The target was the AB hydrolase-1 domain of norfluorocurarine synthase 2 from Strychnos sp.

Target sequence: HFVLVHGAGHGAWCWYKLKLLLESSGHKVTAIDLATSGANPKRLDEVDTLKDYCSPLLELMAAIPQDDKVILVGHSYGGFCIALAMDLYPKKISIGVFVASVMPDSTHPPN

Starting antibody Fv, numbered sequentially along each chain: VH: QVQLVQSGAEVKKPGASVKVSCKGSGYFSEEYFYHWVRQAPGQRLEWIGEILLLFNIIKYNQKFKGRVTLTVDISASTAYMELSSLRSEDTAVYYCARDPVFEEEDDFGIIWGQGTLVTVSS VL: DVVMTQSPLSLPVTPGEPASISCRSSQSSVGDDGYSVLNWYLQKPGQSPQLLIYGASNRASGVPDRFSGSGSGTDFTLKISRVEAEDVGVYYCMQESRDNDTFGQGTKVEIK

Computed backbone of the complex, before any changes:
Amino acid sequence: HFVLVHGAGHGAWCWYKLKLLLESSGHKVTAIDLATSGANPKRLDEVDTLKDYCSPLLELMAAIPQDDKVILVGHSYGGFCIALAMDLYPKKISIGVFVASVMPDSTHPPN
Amino acid sequence: QVQLVQSGAEVKKPGASVKVSCKGSGYFSEEYFYHWVRQAPGQRLEWIGEILLLFNIIKYNQKFKGRVTLTVDISASTAYMELSSLRSEDTAVYYCARDPVFEEEDDFGIIWGQGTLVTVSS
Amino acid sequence: DVVMTQSPLSLPVTPGEPASISCRSSQSSVGDDGYSVLNWYLQKPGQSPQLLIYGASNRASGVPDRFSGSGSGTDFTLKISRVEAEDVGVYYCMQESRDNDTFGQGTKVEIK
């Protein structure tokens, strides 16, 4: 099961080619609209923390059965949400893939 | 300017193989789709397959499965398509394309090679 | 297998006038998330294909705004609001699917 997470200002539509290719190989794929992006109804002025921005992903992760694992794919600022979900739900995530995304480093973590 | 330059035209006999190269002047990475399409004389475009190294996935048109092999050498900025057991109906212009995984405003979008004529004749 | 049917197959046009090309798919092109996977390409004489429209209605980078795409499900349309001499060539619709990507027959647009 792949979960595709994109950055601010983008919606789930930017994953359509990747989603099709992964599904053609027999994978289950879920593409997520983060808060204030794509079809997500939350307004930008309602997103005051990283947790609020990433809430669609975190809600999905909370609903996943504890015996299941997913592969998270994050693009751009979606990488922050991937990193947060890996901290909160490490046993439900088999791997996190960062695509053209900001990675926290050991000395200058993203805010 | 990012460009894809394909190898030159080839003349092959039935039963042989051909390997067409597609070299980019710009960056190749695991984060691009690499597509192959052909067009026989007077015919429509026909999709052959695509490869994405990010997840090591290759998707082939069933018509060609078993005869076509797609590879990408990132360090050489070159994609390859090899078609074996050639038949006269494989005579076509073969095109490669590099396609970003993400449709972003700042990307160059999909770019195409100039095409490679492969002629299969006895 | 997906069958893509274009209409018309030949479209003689007068420069400055509108043009419209239809594409019908034997299977729906809308994905699980509601995004269309139907694309439009132009192949100008002697050239490689070029992407015009992706996802039914989104213009590719560098494509003039006289080109527009519409439709959903199985029926799609490409419109050119004012045809220019440089727009001649063969127009293809293409559906991306889980099994194969499939091109239509092509619509040859040429100056009358």

Nothing was measured experimentally; all structures and binding effects were computational predictions.

Round 1. Carrying the light-chain edit L:V37D, the binder was predicted to bind like the starting design, which remained the incumbent. L:Val37 had rested against target Leu20, whereas the aspartate packed against and hydrogen-bonded to target Tyr16. The pose also shifted, and the contacts gained and lost apparently balanced.

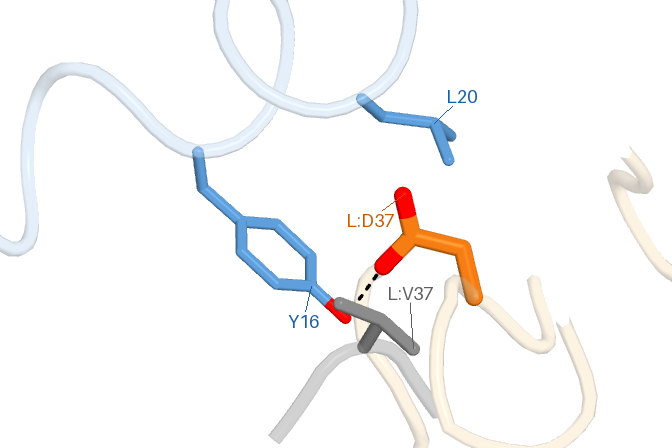
L:V37D beside target Tyr16 and Leu20, with the old side chain gray, the new one orange and target residues blue. In every panel, a dashed line is a polar contact in that particular model; the text counts only contacts that most of the models share.

Round 2. Predicted binding after L:R98Y was on par with that of the incumbent, so the arginine stayed. In CDR-L3, L:Arg98 had formed a salt bridge with target Glu23. Tyrosine hydrogen-bonded to that residue instead and added packing against target Leu20 and Ser24, plausibly an even trade.

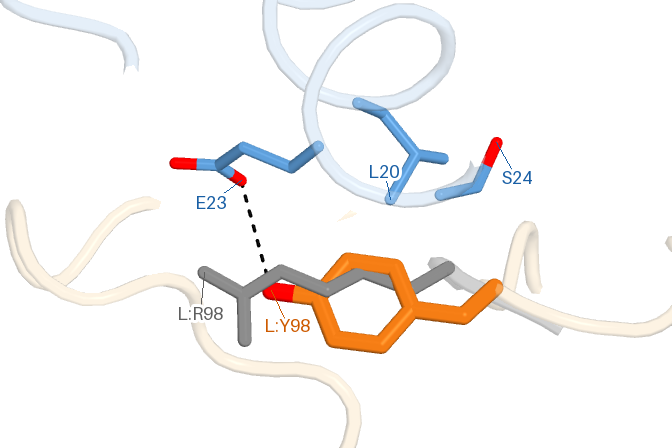
L:R98Y with target Leu20, Glu23 and Ser24.

Round 3. The L:Y54D variant showed no predicted gain or loss and was set aside. The framework residue L:Tyr54 had lain against target Tyr16. Aspartate kept the contact and added a hydrogen bond, which may only have compensated for removing the ring.

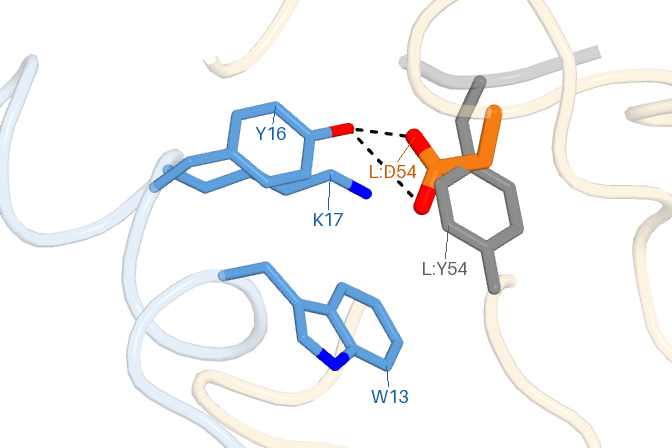
L:Y54D near target Trp13, Tyr16 and Lys17.

Round 4. Engineered into the incumbent, L:D33K preserved modelled binding and was not kept. L:Asp33 in CDR-L1 had only grazed target Lys19 and Ala31, while lysine reached a salt bridge with target Asp33. Such pairs often yield little because both charges must shed water.

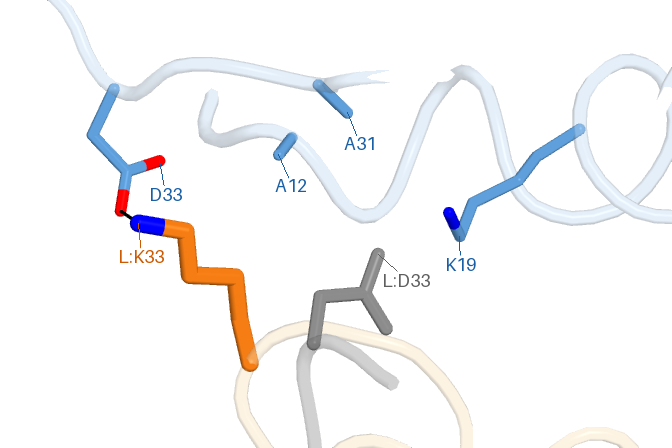
L:D33K with target Ala12, Lys19, Ala31 and Asp33.

Round 5. For H:F55Y, H:D99Y and H:F102Y together, the prediction was weakened binding relative to the incumbent, and the set was dropped. H:Phe55 had nestled among target Phe2, Leu18, Leu22, Val73 and Val97. H:Asp99 had paired with target Lys17, and H:Phe102 had contacted target Trp15, His75 and Val99. The variant could not be placed reliably, so hydroxyl burial and loss of the salt bridge remained only possible causes.

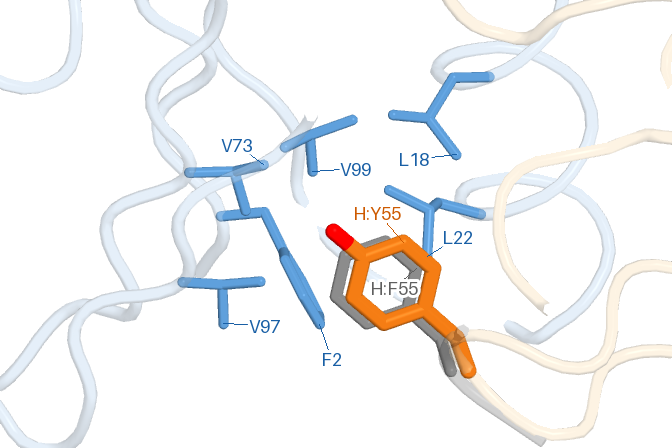
H:F55Y with target Phe2, Leu18, Leu22, Val73, Val97 and Val99.

Round 6. After H:F102V, the binder was predicted to hold the target more tightly than the incumbent did, and the edit was carried forward. In CDR-H3, valine retained phenylalanine's contacts with target Trp15 and His75 but exchanged Val99 for Cys14. The backbones of H:Pro100 and H:Glu103 gained hydrogen bonds to target Lys17 and His10, respectively, suggesting that a smaller side chain let the loop settle closer.

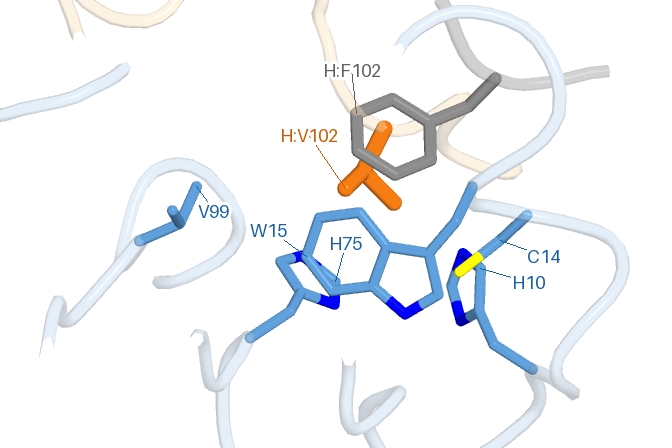
H:F102V among target His10, Cys14, Trp15, His75 and Val99.

Round 7. Carrying H:E103V, the binder was expected to bind like the incumbent, which stayed in place. H:Glu103 had made a salt bridge with target Lys17 and a backbone hydrogen bond to His10. Valine instead packed against target Trp13, Cys14, Tyr16 and Lys17, and bonded backbone to backbone with Cys14. The new contacts seemed to offset the old.

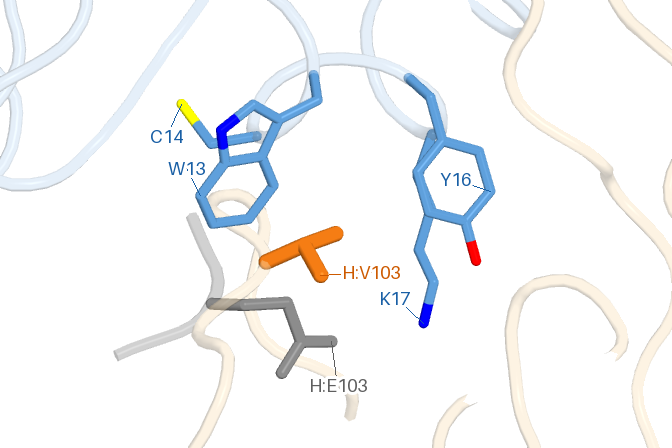
H:E103V with target Trp13, Cys14, Tyr16 and Lys17.

Round 8. Computed binding after H:E103W was worse than that of the incumbent, and the edit was discarded. Tryptophan gave up the glutamate's polar contacts and merely brushed target His10 and Lys17. The ring was perhaps too bulky to lie where valine had.

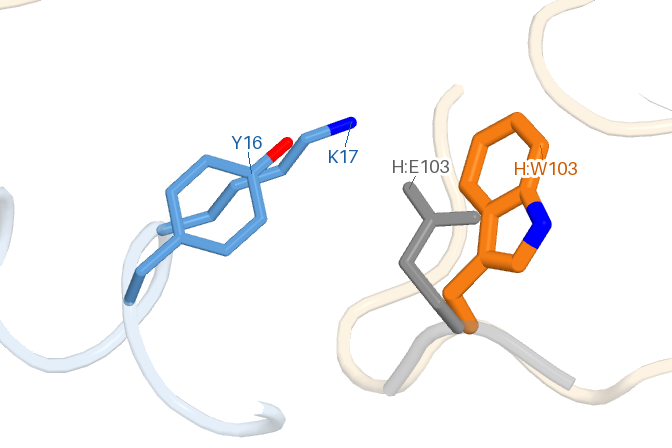
H:E103W near target Tyr16 and Lys17.

Round 9. The H:D106Q variant brought neither gain nor loss in predicted binding and was left behind. Neither aspartate nor glutamine made lasting contact with the target from this CDR-H3 position, consistent with the indifferent result.

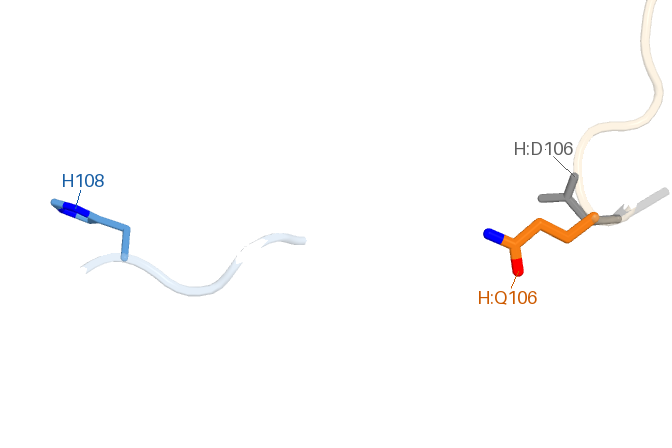
H:D106Q shown with target His108.

Round 10. Introduced together, H:E103V, L:G31L and L:Y35I tightened predicted binding and produced a new incumbent. H:Val103 again traded its salt bridge for packing around target Cys14 and a backbone hydrogen bond to it. In CDR-L1, neither L:Gly31 nor L:Tyr35 had held a steady contact in the outgoing incumbent. Now L:Leu31 met target Leu20, and L:Ile35 met target Trp13 and Tyr16. Since H:E103V alone had been neutral, one or both light-chain edits seemed necessary, possibly to extend nonpolar coverage of the helix.

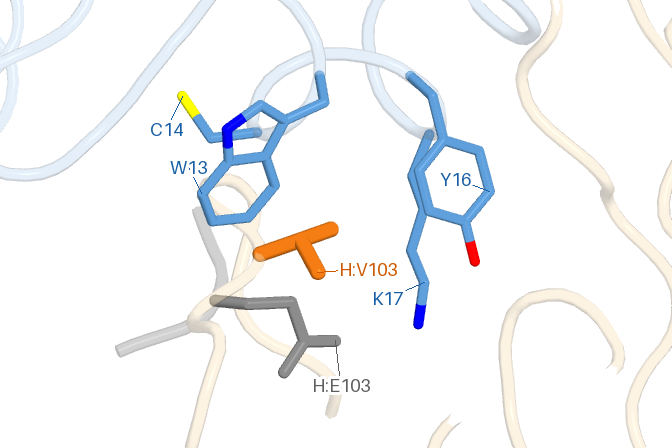
H:E103V beside target Trp13, Cys14, Tyr16 and Lys17.

Round 11. For H:Y32F, the prediction was unchanged binding, and the incumbent stood. H:Tyr32 in CDR-H1 had lacked a stable partner, while phenylalanine touched target Asn111. Meanwhile H:Phe55 lost contact with target Leu22 and Val73, which may have cancelled any benefit.

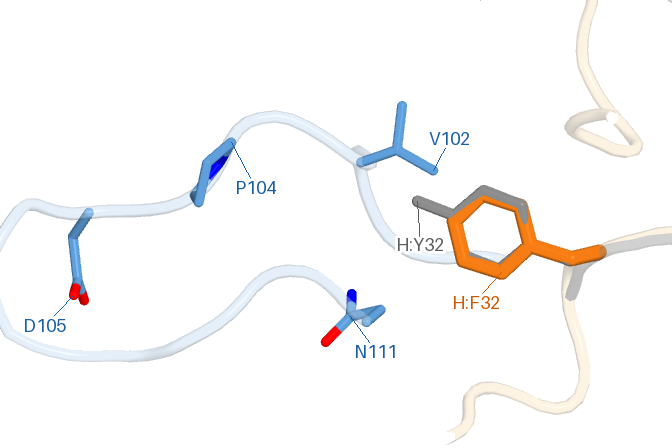
H:Y32F with target Val102, Pro104, Asp105 and Asn111.

Round 12. After H:L54V, the modelled binder held the target more loosely than the incumbent did, so leucine was retained. H:Leu54 in CDR-H2 had skimmed target Val97 and Val99, and valine skimmed only Val97. That small difference explained little, although neighboring H:Phe55 also lost target Leu22, hinting that leucine helped position the loop.

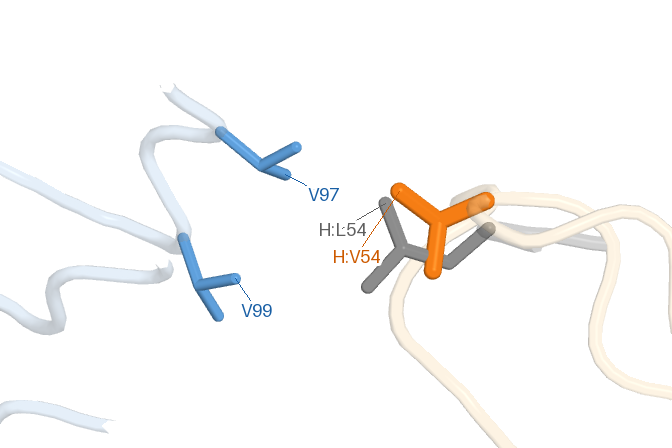
H:L54V near target Val97 and Val99.

Round 13. Carrying L:S97I, the binder probably bound worse than the incumbent in the predictions, and the edit was not adopted. L:Ser97 had lightly touched target Leu20, but isoleucine found no consistent partner. Adjacent L:Arg98 stopped packing against target Glu23, so any penalty may have been indirect.

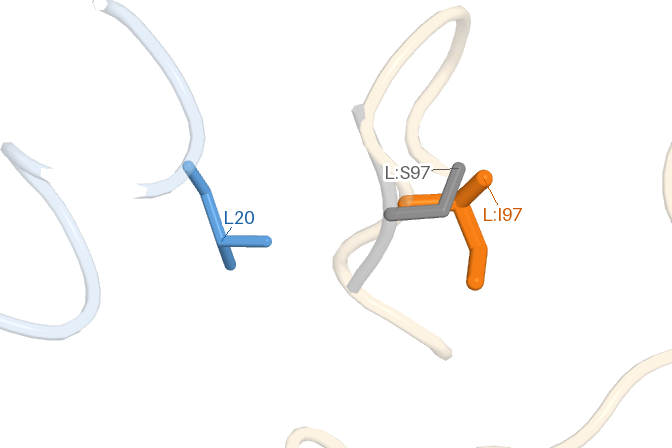
L:S97I beside target Leu20.

Round 14. Predicted binding after H:V103P, H:D106G and H:F108Y was worse than that of the incumbent, and none was kept. Proline still touched target Cys14 and made a backbone hydrogen bond to His10, but lost valine's wider packing. The backbone bond to Cys14 also vanished, plausibly because proline has no amide hydrogen. The other two positions had no steady target contact before or after, though their effects on loop shape could not be excluded.

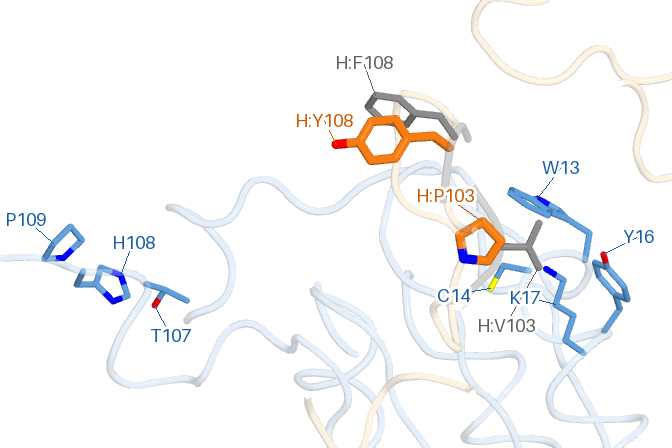
H:V103P and H:F108Y with target Trp13, Cys14, Tyr16, Lys17 and Thr107 through Pro109.

Round 15. The H:E104M variant was computed to be no better and no worse than the incumbent and was passed over. H:Glu104 had hydrogen-bonded to target His10, whereas methionine leaned on target Trp13. A polar contact was apparently exchanged for a nonpolar one of similar worth.

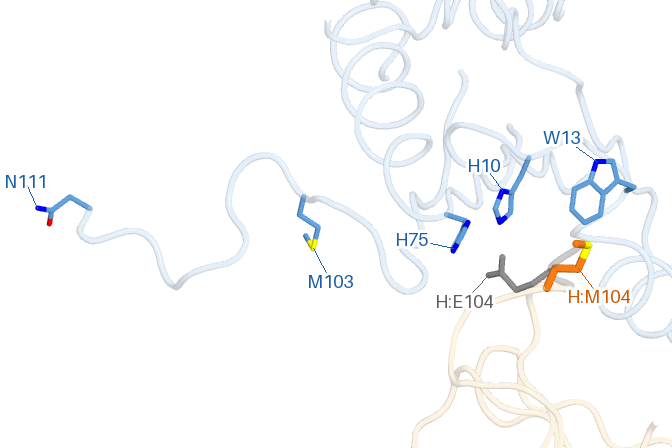
H:E104M with target His10, Trp13, His75, Met103 and Asn111.

Round 16. Built into the incumbent, H:V102L loosened predicted binding and was rejected. Leucine contacted target Cys14, Trp15 and His75 just as valine had. Farther along the loop, however, H:Glu104 lost target His10 and H:Glu105 lost target Trp13. Together with the phenylalanine comparison, this suggested that larger side chains here displaced their neighbors.

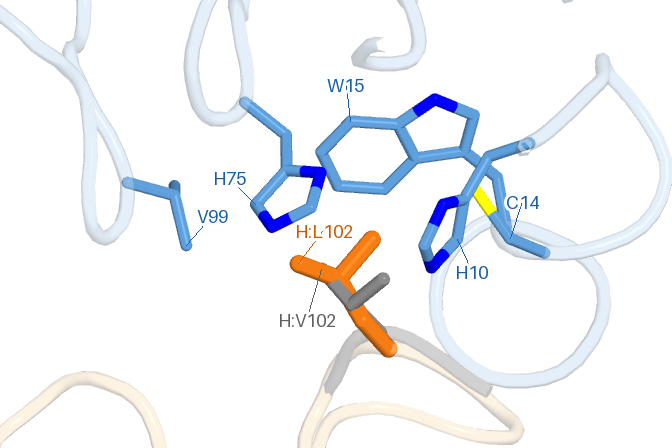
H:V102L among target His10, Cys14, Trp15, His75 and Val99.

Round 17. For H:P100Y, the prediction was improved binding, and the variant became the incumbent. H:Pro100 had only grazed target Lys17, and tyrosine added equally faint contacts with target His75, Val99 and Ala100. These hardly explained the gain. Elsewhere H:Ile57 picked up target Leu22 and H:Lys59 picked up target Ser24, so replacing the rigid proline may have adjusted how the binder sat.

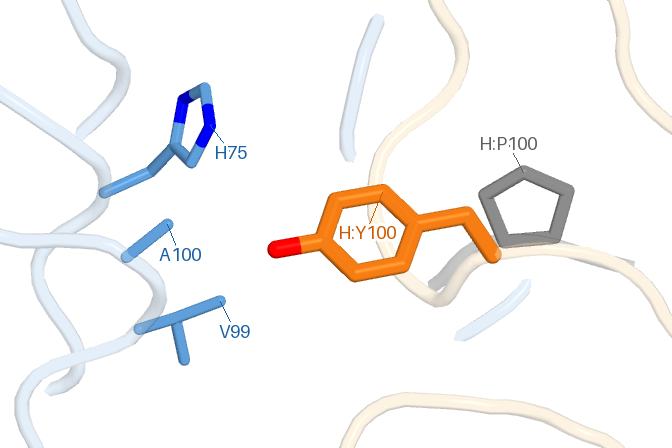
H:P100Y near target His75, Val99 and Ala100.

Round 18. After H:E31W, the binder was expected to grip the target more loosely than the incumbent did, and glutamate stayed. H:Glu31 had rested on target Val99, and tryptophan reached Val97 as well. Yet H:Phe55 lost target Val73 and H:Lys59 lost target Ser24, so accommodating the ring may have disturbed CDR-H2.

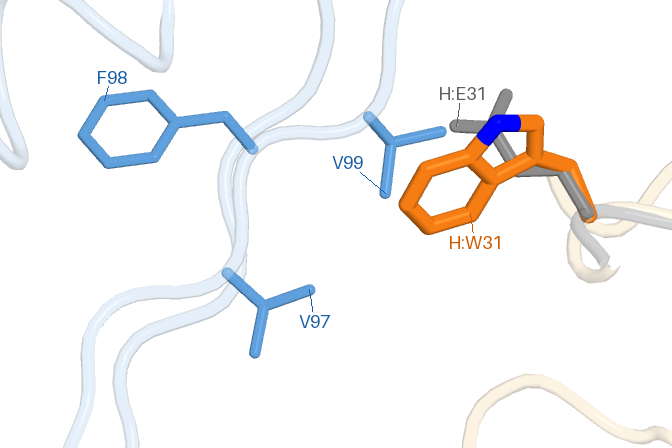
H:E31W with target Val97, Phe98 and Val99, the old binder overlaid on the new pose.

Round 19. Carrying the reversion H:V103E, the binder was predicted to bind worse than the incumbent, so valine remained. Glutamate kept all of valine's contacts and added a salt bridge with target Lys17 and a backbone hydrogen bond to His10, while L:Arg98 lost its salt bridge with target Glu23. Burying a charge may have cost more than it returned. The two residues had tied in round 7, so the preference apparently depended on the intervening edits.

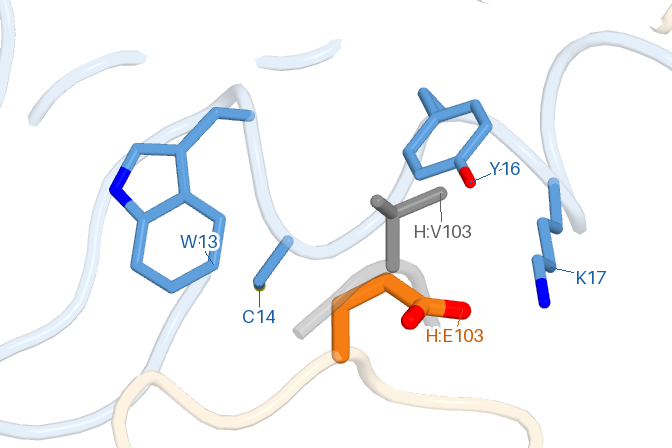
H:V103E with target Trp13, Cys14, Tyr16 and Lys17.

The best design overall came from round 17 and carried H:P100Y, H:F102V, H:E103V, L:G31L and L:Y35I. It was predicted to bind far better than the starting design, with moderate confidence in the modelled interface.

Final sequence: VH: QVQLVQSGAEVKKPGASVKVSCKGSGYFSEEYFYHWVRQAPGQRLEWIGEILLLFNIIKYNQKFKGRVTLTVDISASTAYMELSSLRSEDTAVYYCARDYVVVEEDDFGIIWGQGTLVTVSS VL: DVVMTQSPLSLPVTPGEPASISCRSSQSSVLDDGISVLNWYLQKPGQSPQLLIYGASNRASGVPDRFSGSGSGTDFTLKISRVEAEDVGVYYCMQESRDNDTFGQGTKVEIK

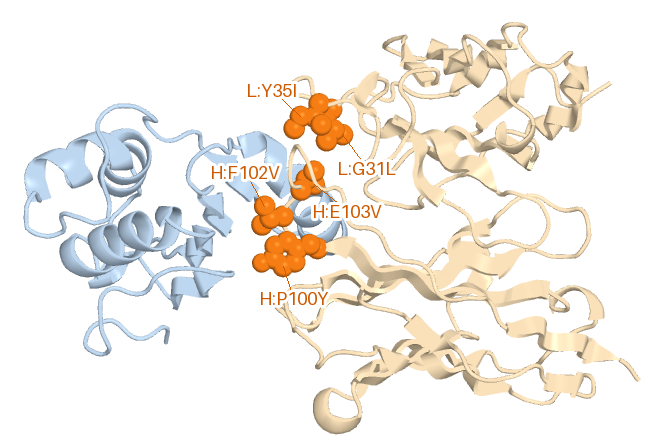
The final complex, with the target pale blue, the binder pale orange and side chains that differ from the start as orange spheres.

Overall, the predictions favored nonpolar coverage of the target helix from Trp13 to Ser25. Compact valines at H:102 and H:103 suited the surface around target Cys14, with H:Val103 also bonding to its backbone. Aliphatic L:Leu31 and L:Ile35, tested only in combination, covered target Leu20, Trp13 and Tyr16. Tyrosine was preferred to proline at H:100, for unclear reasons.

The favored interface also retained H:Phe55 in the hydrophobic patch between helix and strands, with H:Phe33, H:Leu52 and H:Ile57 around target Leu21. Acidic H:Asp99 and L:Glu96 paired with target Lys17, and L:Arg98 with target Glu23, although tyrosine had served equally there.

The predictions disfavored larger side chains at H:102, tryptophan at H:31 or H:103, glutamate at H:103 in the final setting, shortening H:Leu54, and probably isoleucine at L:97. The triple-tyrosine set and the set containing H:Pro103 also fared worse. An added hydrogen bond or salt bridge was not by itself a reliable route to tighter predicted binding.